# Design review: a nanobody against mannose-6-phosphate isomerase

The target is a cupin superfamily mannose-6-phosphate isomerase from Actinomycetota.

Target sequence: MGQTPQAPSLLIRPSEVEPFDRGEGIVTLPMVGKWNSTQSSVTTGVTSFAPGTGIPLHSHNVDECVLVLEGEATVTIGEDEFDVDAGVNTWVPAGVPHRFVNRGDSLMRIFWIYGGLQVTRTITATGQTFEHLSAHDRQ

Starting nanobody, numbered sequentially rather than by an antibody scheme: QVQLVESGGGLVQPGRSLRLSCAASGYTGILLLMAWYRQAPGKQRELVASITSSGGAHYADSVKGRFTISRDNGKNTVYLQMNSLKPEDTAVYYCNVVEFGYWGQGTQVTVSS

A model of the two together, with the target as the first chain:
């Protein structure tokens, strides 16, 4: 018995992506997401962090997995804090506050996966929720 | 495909200056985060400086106050002004477009008395 036809696949080269400037030396390449797929069950990207940079503590409406591609980071998950380097993976369930901070003196880069196409970011300090990669992510 | 060409390296005496340039071609947008790295013989490559598209700069502690990174967004070119050069600055200097992970071929800087 056959399955339904496979959804279209994607091959994405970094230079084909419109980079998203998060501000303050943080840049995201949105790879797979609602901008180039209607059938994906995930949203993915790569974020680069200049030394001393990080994004505010936040949570998502979906699970997040991260692979540290290069450099060193300090990771907060809930109440816990970890120092990590290339090769480390994290899994953060929906609703759990977390953040990555580049504590080193070189660039840090992560690959991330969200478990859905409709992804939000809730800023822990304010409780405000925004669409992922909206204008609010630029500040 | 983005290509990066560094220029401006050379042999100089301590205390002198050099200005490195890195021209990016094959990309029509604005490159968001550009960096200079260096690698001395037997050492790991290290970040020297980085600059955002709006001009925000970061420097390694070893070069603060001596080196200045700058850019011309209209030409997708990044520069590194290196003043008060020391023998410890001897290295191959590499230009890097951070978001895309592209590297130039490098330019040699040698500071020797």
């Amino acid at each position: 018995m056959g399955q339904t036809p496979q959804a279209p696949s994607l091959l994405i080269r970094p230079s084909e992506v419109e980079p998203f400037d998060r501000g303050e030396g943080i840049v995201t390449l949105p790879m797979v997401g609602k901008w180039n797929s209607t059938q994906s069950s995930v949203t993915t990207g790569v974020t680069s962090f200049a030394p001393g940079t990080g994004i505010p503590l936040h949570s998502h409406n979906v699970d997040e997995c991260v692979l540290v591609l290069e450099g060193e980071a300090t990771v907060t998950i809930g109440e816990d804090e970890f120092d990590v380097d290339a090769g480390v993976n994290t899994w953060v369930p929906a609703g759990v506050p977390h953040r990555f901070v580049n504590r080193g003196d070189s660039l840090m880069r992560i690959f991330w996966i969200y478990g859905g196409l409709q992804v939000t970011r809730t800023i822990t300090a304010t409780g405000q929720t925004f669409e992922h990669l909206s204008a609010h992510d630029r500040q | 495909q983005v290509q990066l060409v560094e220029s401006g390296g050379g042999l100089v005496q301590p205390g002198r200056s050099l200005r490195l340039s890195c021209a990016a071609s094959g990309y029509t947008g604005i490159l968001l985060l550009m960096a200079w790295y260096r690698q001395a013989p037997g050492k790991q490559r290290e970040l020297v400086a980085s600059i955002t598209s709006s001009g925000g700069a970061h420097y390694a502690d070893s070069v603060k106050g001596r080196f200045t990174i700058s850019r011309d967004n209209g030409k997708n070119t990044v520069y590194l002004q290196m003043n008060s050069l020391k023998p410890e600055d001897t290295a191959v200097y590499y230009c890097n477009v951070v978001e895309f992970g592209y590297w130039g071929q490098g330019t040699q800087v040698t500071v020797s008395s």

All structures and outcomes here come from comparing computed models, and none is measured.

## 1. Valine in place of Met34, phenylalanine in place of Gly101

Carrying valine in place of Met34 and phenylalanine in place of Gly101, the binder forms a stronger predicted interaction than the starting design. Position 34, in CDR1, has no stable target contact with either residue. In CDR3, Gly101 has none either, but phenylalanine lies against the target's Pro14, Leu29, Val46 and Arg109. The binder's Ser53 also gains a hydrogen bond to target Asp21, while its Glu99 leaves target Val27.

Covering a largely nonpolar patch with a ring plausibly explains the gain, although neither mutation is tested alone. Both are carried forward.

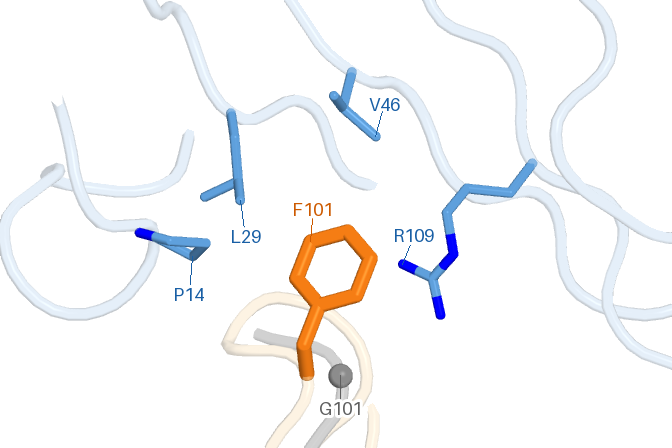
Phenylalanine (orange) in place of Gly101 (gray), with target residues Pro14, Leu29, Val46 and Arg109 in blue. Throughout, dashed lines are the polar contacts of just the one model drawn; the text goes by what most predictions agree on, which may be fewer bonds.

## 2. Tyrosine in place of Leu33

Where tyrosine stands in place of Leu33 in CDR1, predicted affinity slips. The ring keeps leucine's contact with target Ala50 and reaches target Gly25. The binder's Tyr37, Leu47 and Val98 find new contacts, but its Leu47, Ser53 and His58 lose their hold on target Ser106, Asp21 and Pro51, respectively. The larger side chain seems to fit only at its neighbors' expense, and Leu33 stays.

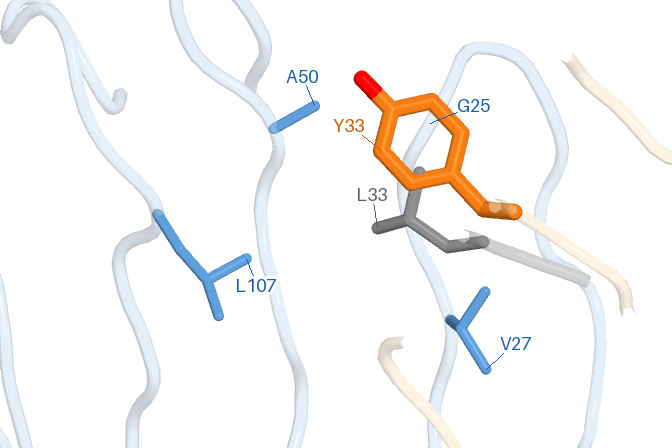
Tyrosine in place of Leu33, with target Gly25, Val27, Ala50 and Leu107.

## 3. Valine in place of His58

With the best design so far as the baseline, valine in place of His58 lowers modelled affinity. This CDR2 histidine rests against target Pro51, whereas valine makes no lasting contact, probably because it is too short. A new hydrogen bond from binder Tyr37 to the backbone of target Leu107 does not appear to compensate, and the mutation is dropped.

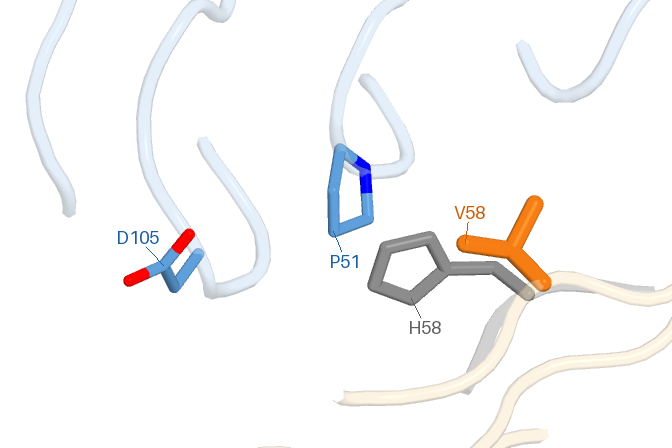
Valine in place of His58, with target Pro51 and Asp105.

## 4. Tyrosine in place of His58

Carrying tyrosine in place of His58, the binder forms a predicted interaction that roughly matches that of the best design so far. Tyrosine meets target Pro51 just as histidine does. Aromatic rings often sit well against proline, and together with the valine mutant this suggests that a ring is what counts here. His58 is retained.

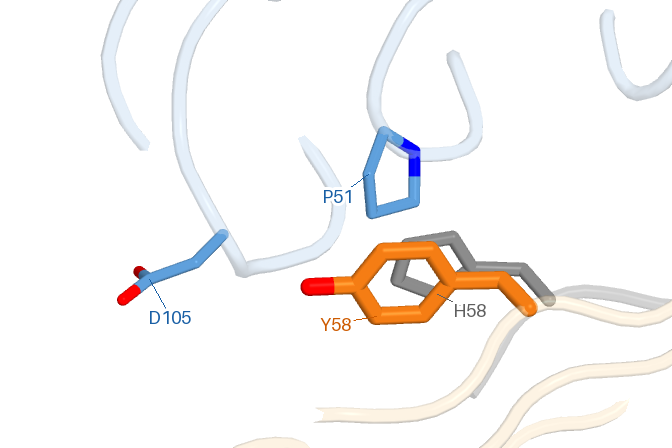
Tyrosine in place of His58, with target Pro51 and Asp105.

## 5. Tyrosine in place of Glu99

Where CDR3 has tyrosine in place of Glu99, computed affinity is essentially preserved. Glutamate touches target Pro19, and tyrosine extends that contact to target Val27 and Leu29. Binder Phe101 also reaches target Leu69, but binder Phe100 comes off Pro19. The adjacent rings may be competing for the same surface, which would offset the added contact. Glu99 stays.

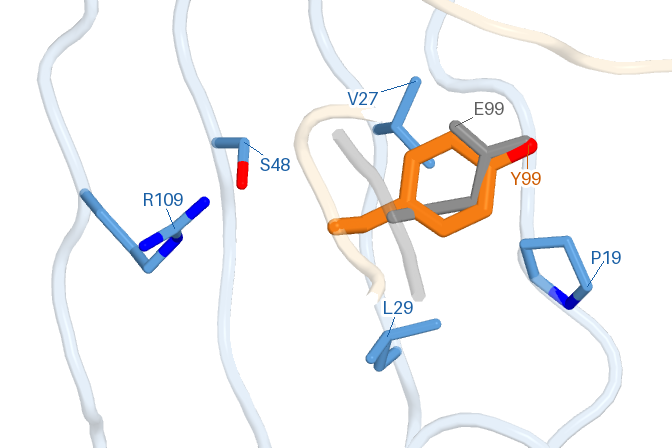
Tyrosine in place of Glu99, with target Pro19, Val27, Leu29, Ser48 and Arg109.

## 6. Serine in place of Leu33, isoleucine in place of Phe100

Relative to the best design so far, serine in place of Leu33 with isoleucine in place of Phe100 sharply lowers predicted affinity. Beforehand, Leu33 touches target Ala50, and Phe100 lies against target Ser15 and Pro19. The mutant cannot be placed reliably on the target, so its contacts are unknown. Losing nonpolar surface from both CDR1 and CDR3 is a plausible cause, but the two effects cannot be separated. Neither mutation is kept.

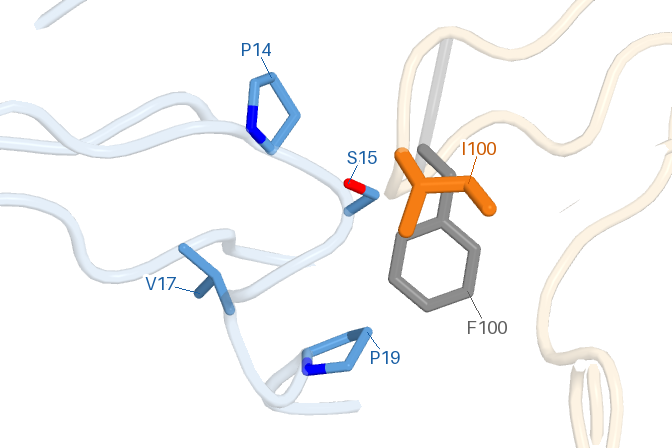
Isoleucine in place of Phe100, with target Pro14, Ser15, Val17 and Pro19.

## 7. Lysine in place of Leu32

With lysine in place of Leu32 in CDR1, the binder is expected to bind more weakly than the best design so far. Both side chains contact the target's Pro19, Asp21 and Val27, so the contacts alone do not explain the loss. Lysine forms no salt bridge with Asp21, and its charge may be costly beside proline and valine. Leu32 stays.

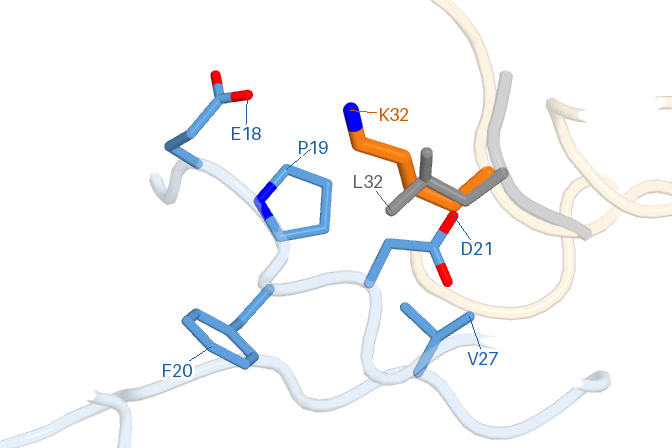
Lysine in place of Leu32, with target Glu18, Pro19, Phe20, Asp21 and Val27.

## 8. Glutamine in place of Ser50

Where glutamine is put in place of Ser50 in CDR2, predicted affinity falls steeply. Serine only grazes target Ala50, and glutamine brushes target Ala50 and Pro51 just as lightly. Binder Val98 gains contact with target Val27, while binder Phe100 loses target Pro19. These modest changes hardly account for so large a drop, though a polar amide may be left without hydrogen-bond partners beside nonpolar residues. The mutation is dropped.

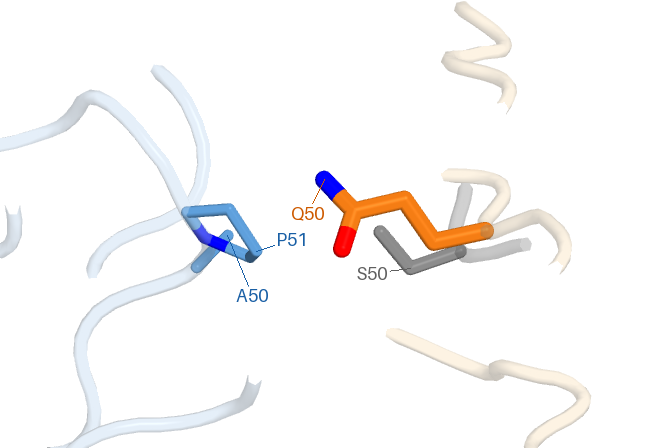
Glutamine in place of Ser50, with target Ala50 and Pro51.

## 9. Aspartate in place of Ser54

Against the best design so far, aspartate in place of Ser54 keeps modelled affinity near baseline. Neither residue makes a persistent target contact from this CDR2 position, so the added charge probably remains in water. Ser54 is retained.

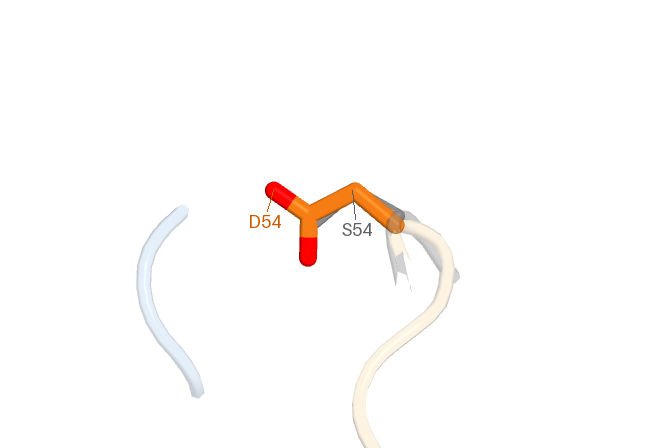
Aspartate in place of Ser54, with no target residue close enough to be drawn.

## 10. Lysine in place of Leu32, tyrosine in place of Leu33

Carrying both lysine in place of Leu32 and tyrosine in place of Leu33, the binder forms a far weaker predicted interaction than the best design so far. It also shifts on the target. Lys32 keeps target Pro19 but trades target Asp21 and Val27 for a salt bridge with Glu18 and a hydrogen bond to the Ser15 backbone. Position 33 moves from target Ala50 onto the vacated Asp21 and Val27.

The binder's Tyr27, Tyr37 and Val98 gain contacts, while its Leu47, Ser53 and His58 lose the same ones as in mutant 2. Each mutation is unfavorable alone, and the new polar bonds apparently cannot repay the disruption. Both leucines stay.

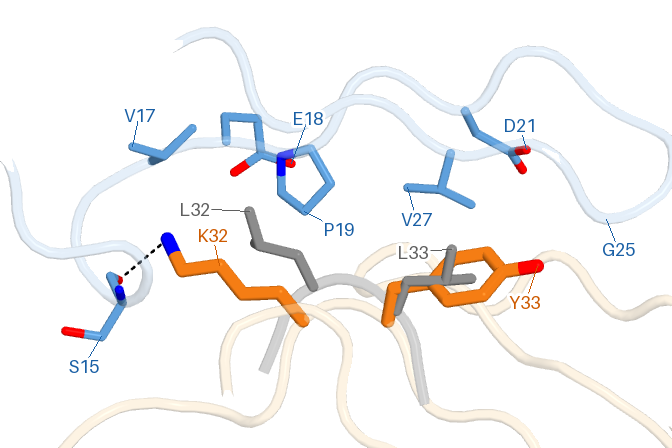
Lysine and tyrosine in place of Leu32 and Leu33, with the old binder laid onto the new pose beside target Ser15, Glu18, Pro19, Asp21 and Val27.

## 11. Tryptophan in place of Tyr102

Where CDR3 carries tryptophan in place of Tyr102, predicted affinity climbs. Tyr102 touches and hydrogen-bonds to target Ser15 in the starting design, but has no stable contact once the mutations at 34 and 101 are present. Tryptophan settles against Ser15, probably because its larger ring system spans the gap more readily. This mutant becomes the best design so far.

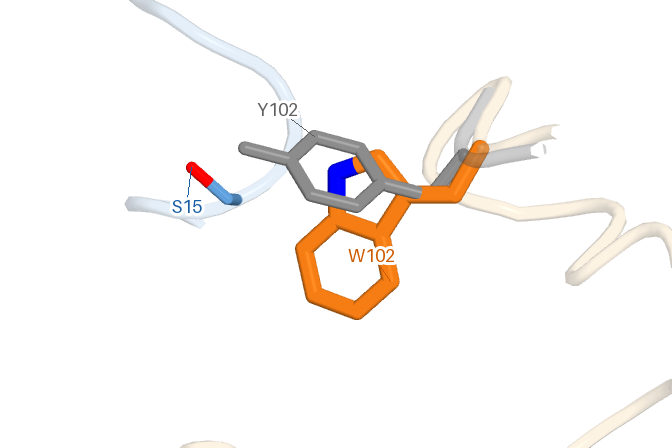
Tryptophan in place of Tyr102, with target Ser15.

## 12. Tyrosine in place of Phe101

With the best design so far as the baseline, tyrosine in place of Phe101 leaves computed affinity about level. Either ring lies against the target's Pro14 and Arg109. The shared aromatic surface seems to do the work at this CDR3 position, with the hydroxyl tolerated but adding little. Phe101 stays.

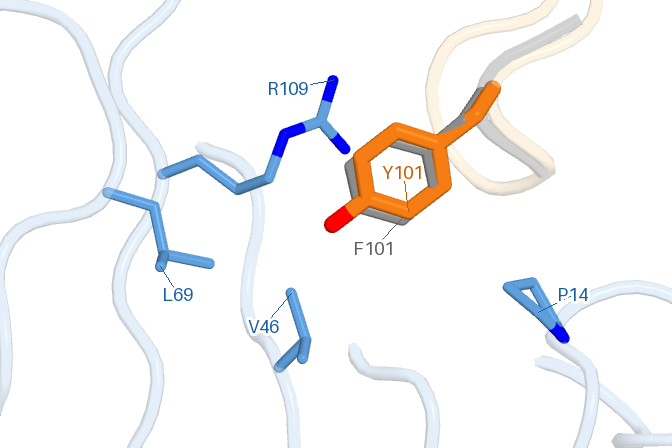
Tyrosine in place of Phe101, with target Pro14, Val46, Leu69 and Arg109.

## 13. Threonine in place of Ala57

Carrying threonine in place of Ala57, the binder is predicted to hold the target about as well as the best design so far. This CDR2 position has no consistent target contact before or after, which likely explains why a larger, more polar side chain matters little. Ala57 is retained.

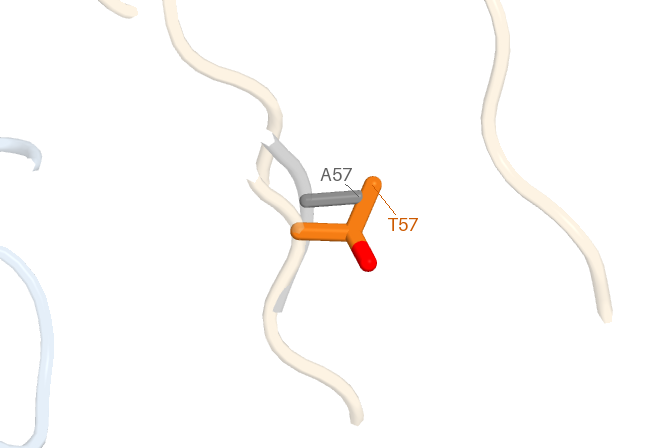
Threonine in place of Ala57, with no target residue near enough to be shown.

## 14. Glutamine in place of Thr52, valine in place of Phe100

Where glutamine in place of Thr52 is combined with valine in place of Phe100, modelled affinity drops sharply. In CDR2, glutamine makes fuller contact with target Glu24 and Gly25, which threonine only skims. In CDR3, Phe100 spans the target's Pro14, Ser15 and Pro19, but valine reaches only Pro14. Binder Phe101 gains contact with target Val46.

As in mutant 6, a large loss accompanies removal of the Phe100 ring. That suggests the ring matters, although neither mutant isolates it. Both mutations are dropped.

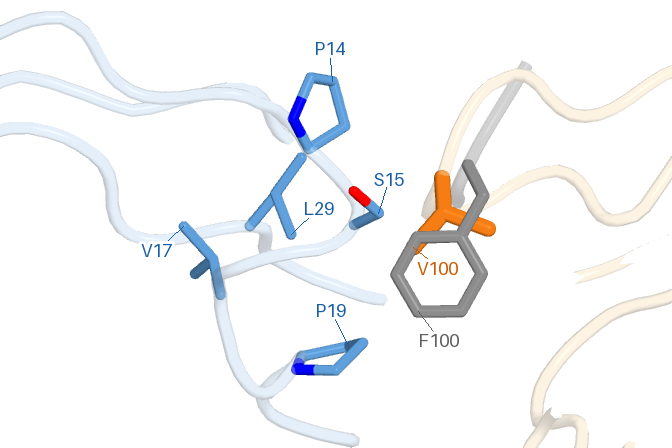
Valine in place of Phe100, with target Pro14, Ser15, Val17, Pro19 and Leu29.

## 15. Methionine in place of Ser50

Compared with the best design so far, methionine in place of Ser50 raises predicted affinity. Serine scarcely reaches target Ala50, whereas methionine nestles against the target's Ala50, Pro51 and Leu107. Binder Leu33 gains contact with target Gly25, and the binder's framework Asp61 comes near target Asp105, a potentially repulsive pairing.

Glutamine is similar in length yet fares far worse here, so the benefit probably comes from filling the space with a flexible, nonpolar side chain. Met50 is carried forward.

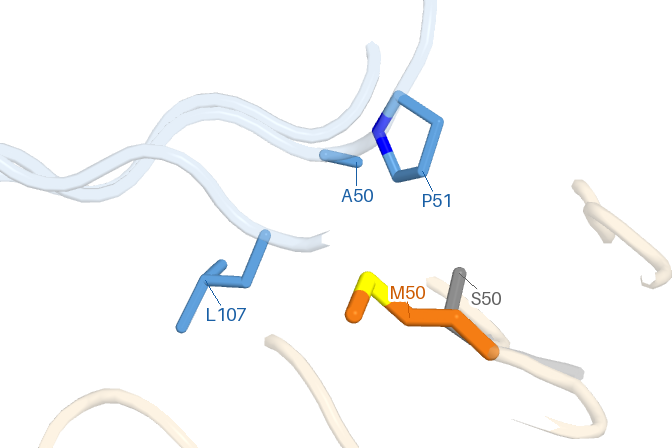
Methionine in place of Ser50, with target Ala50, Pro51 and Leu107.

## The resulting design

Mutant 15 is the best overall, combining Val34, Met50, Phe101 and Trp102. Its predicted binding is far stronger than that of the starting design, and its interface is modelled with confidence.

Final sequence: QVQLVESGGGLVQPGRSLRLSCAASGYTGILLLVAWYRQAPGKQRELVAMITSSGGAHYADSVKGRFTISRDNGKNTVYLQMNSLKPEDTAVYYCNVVEFFWWGQGTQVTVSS

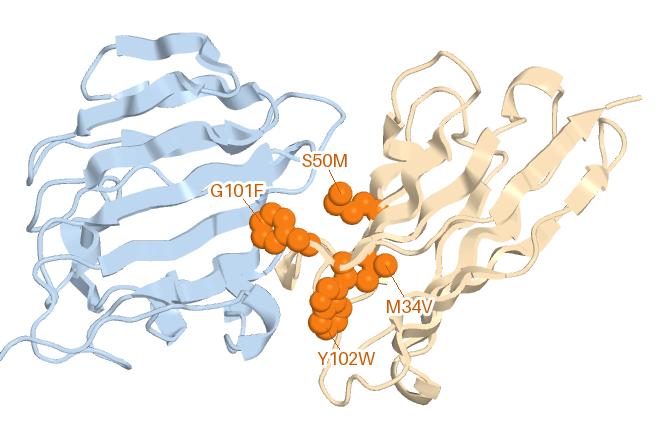
The whole final complex, with the target in pale blue, the binder in pale orange and the side chains that differ from the start as orange spheres.

## What this target wants from a binder

The predictions favor a run of aromatic residues in CDR3: Phe100 over target Pro14, Ser15 and Pro19, phenylalanine or tyrosine at 101 against target Pro14 and Arg109, and Trp102 on target Ser15. Nearby, binder Val98 touches target Leu107 and makes a backbone hydrogen bond with target Arg109.

In CDR1 they favor leucines, with Leu32 on target Pro19, Asp21 and Val27, and Leu33 on target Gly25, Val27 and Ala50. In CDR2 they favor nonpolar methionine at 50 and a histidine or tyrosine ring at 58. Both positions meet target Pro51, as does the binder's framework Leu47, while binder Ser53 supplies a hydrogen bond to target Asp21.

On the binder, the models argue against lysine at 32, tyrosine at 33, glutamine at 50 and valine at 58. With less certainty, they also disfavor smaller branched residues at 100. The mutations tried at 54, 57 and 99 make little difference. Added contacts, even a salt bridge, bring no predicted gain when the binder shifts and gives up established ones to make them.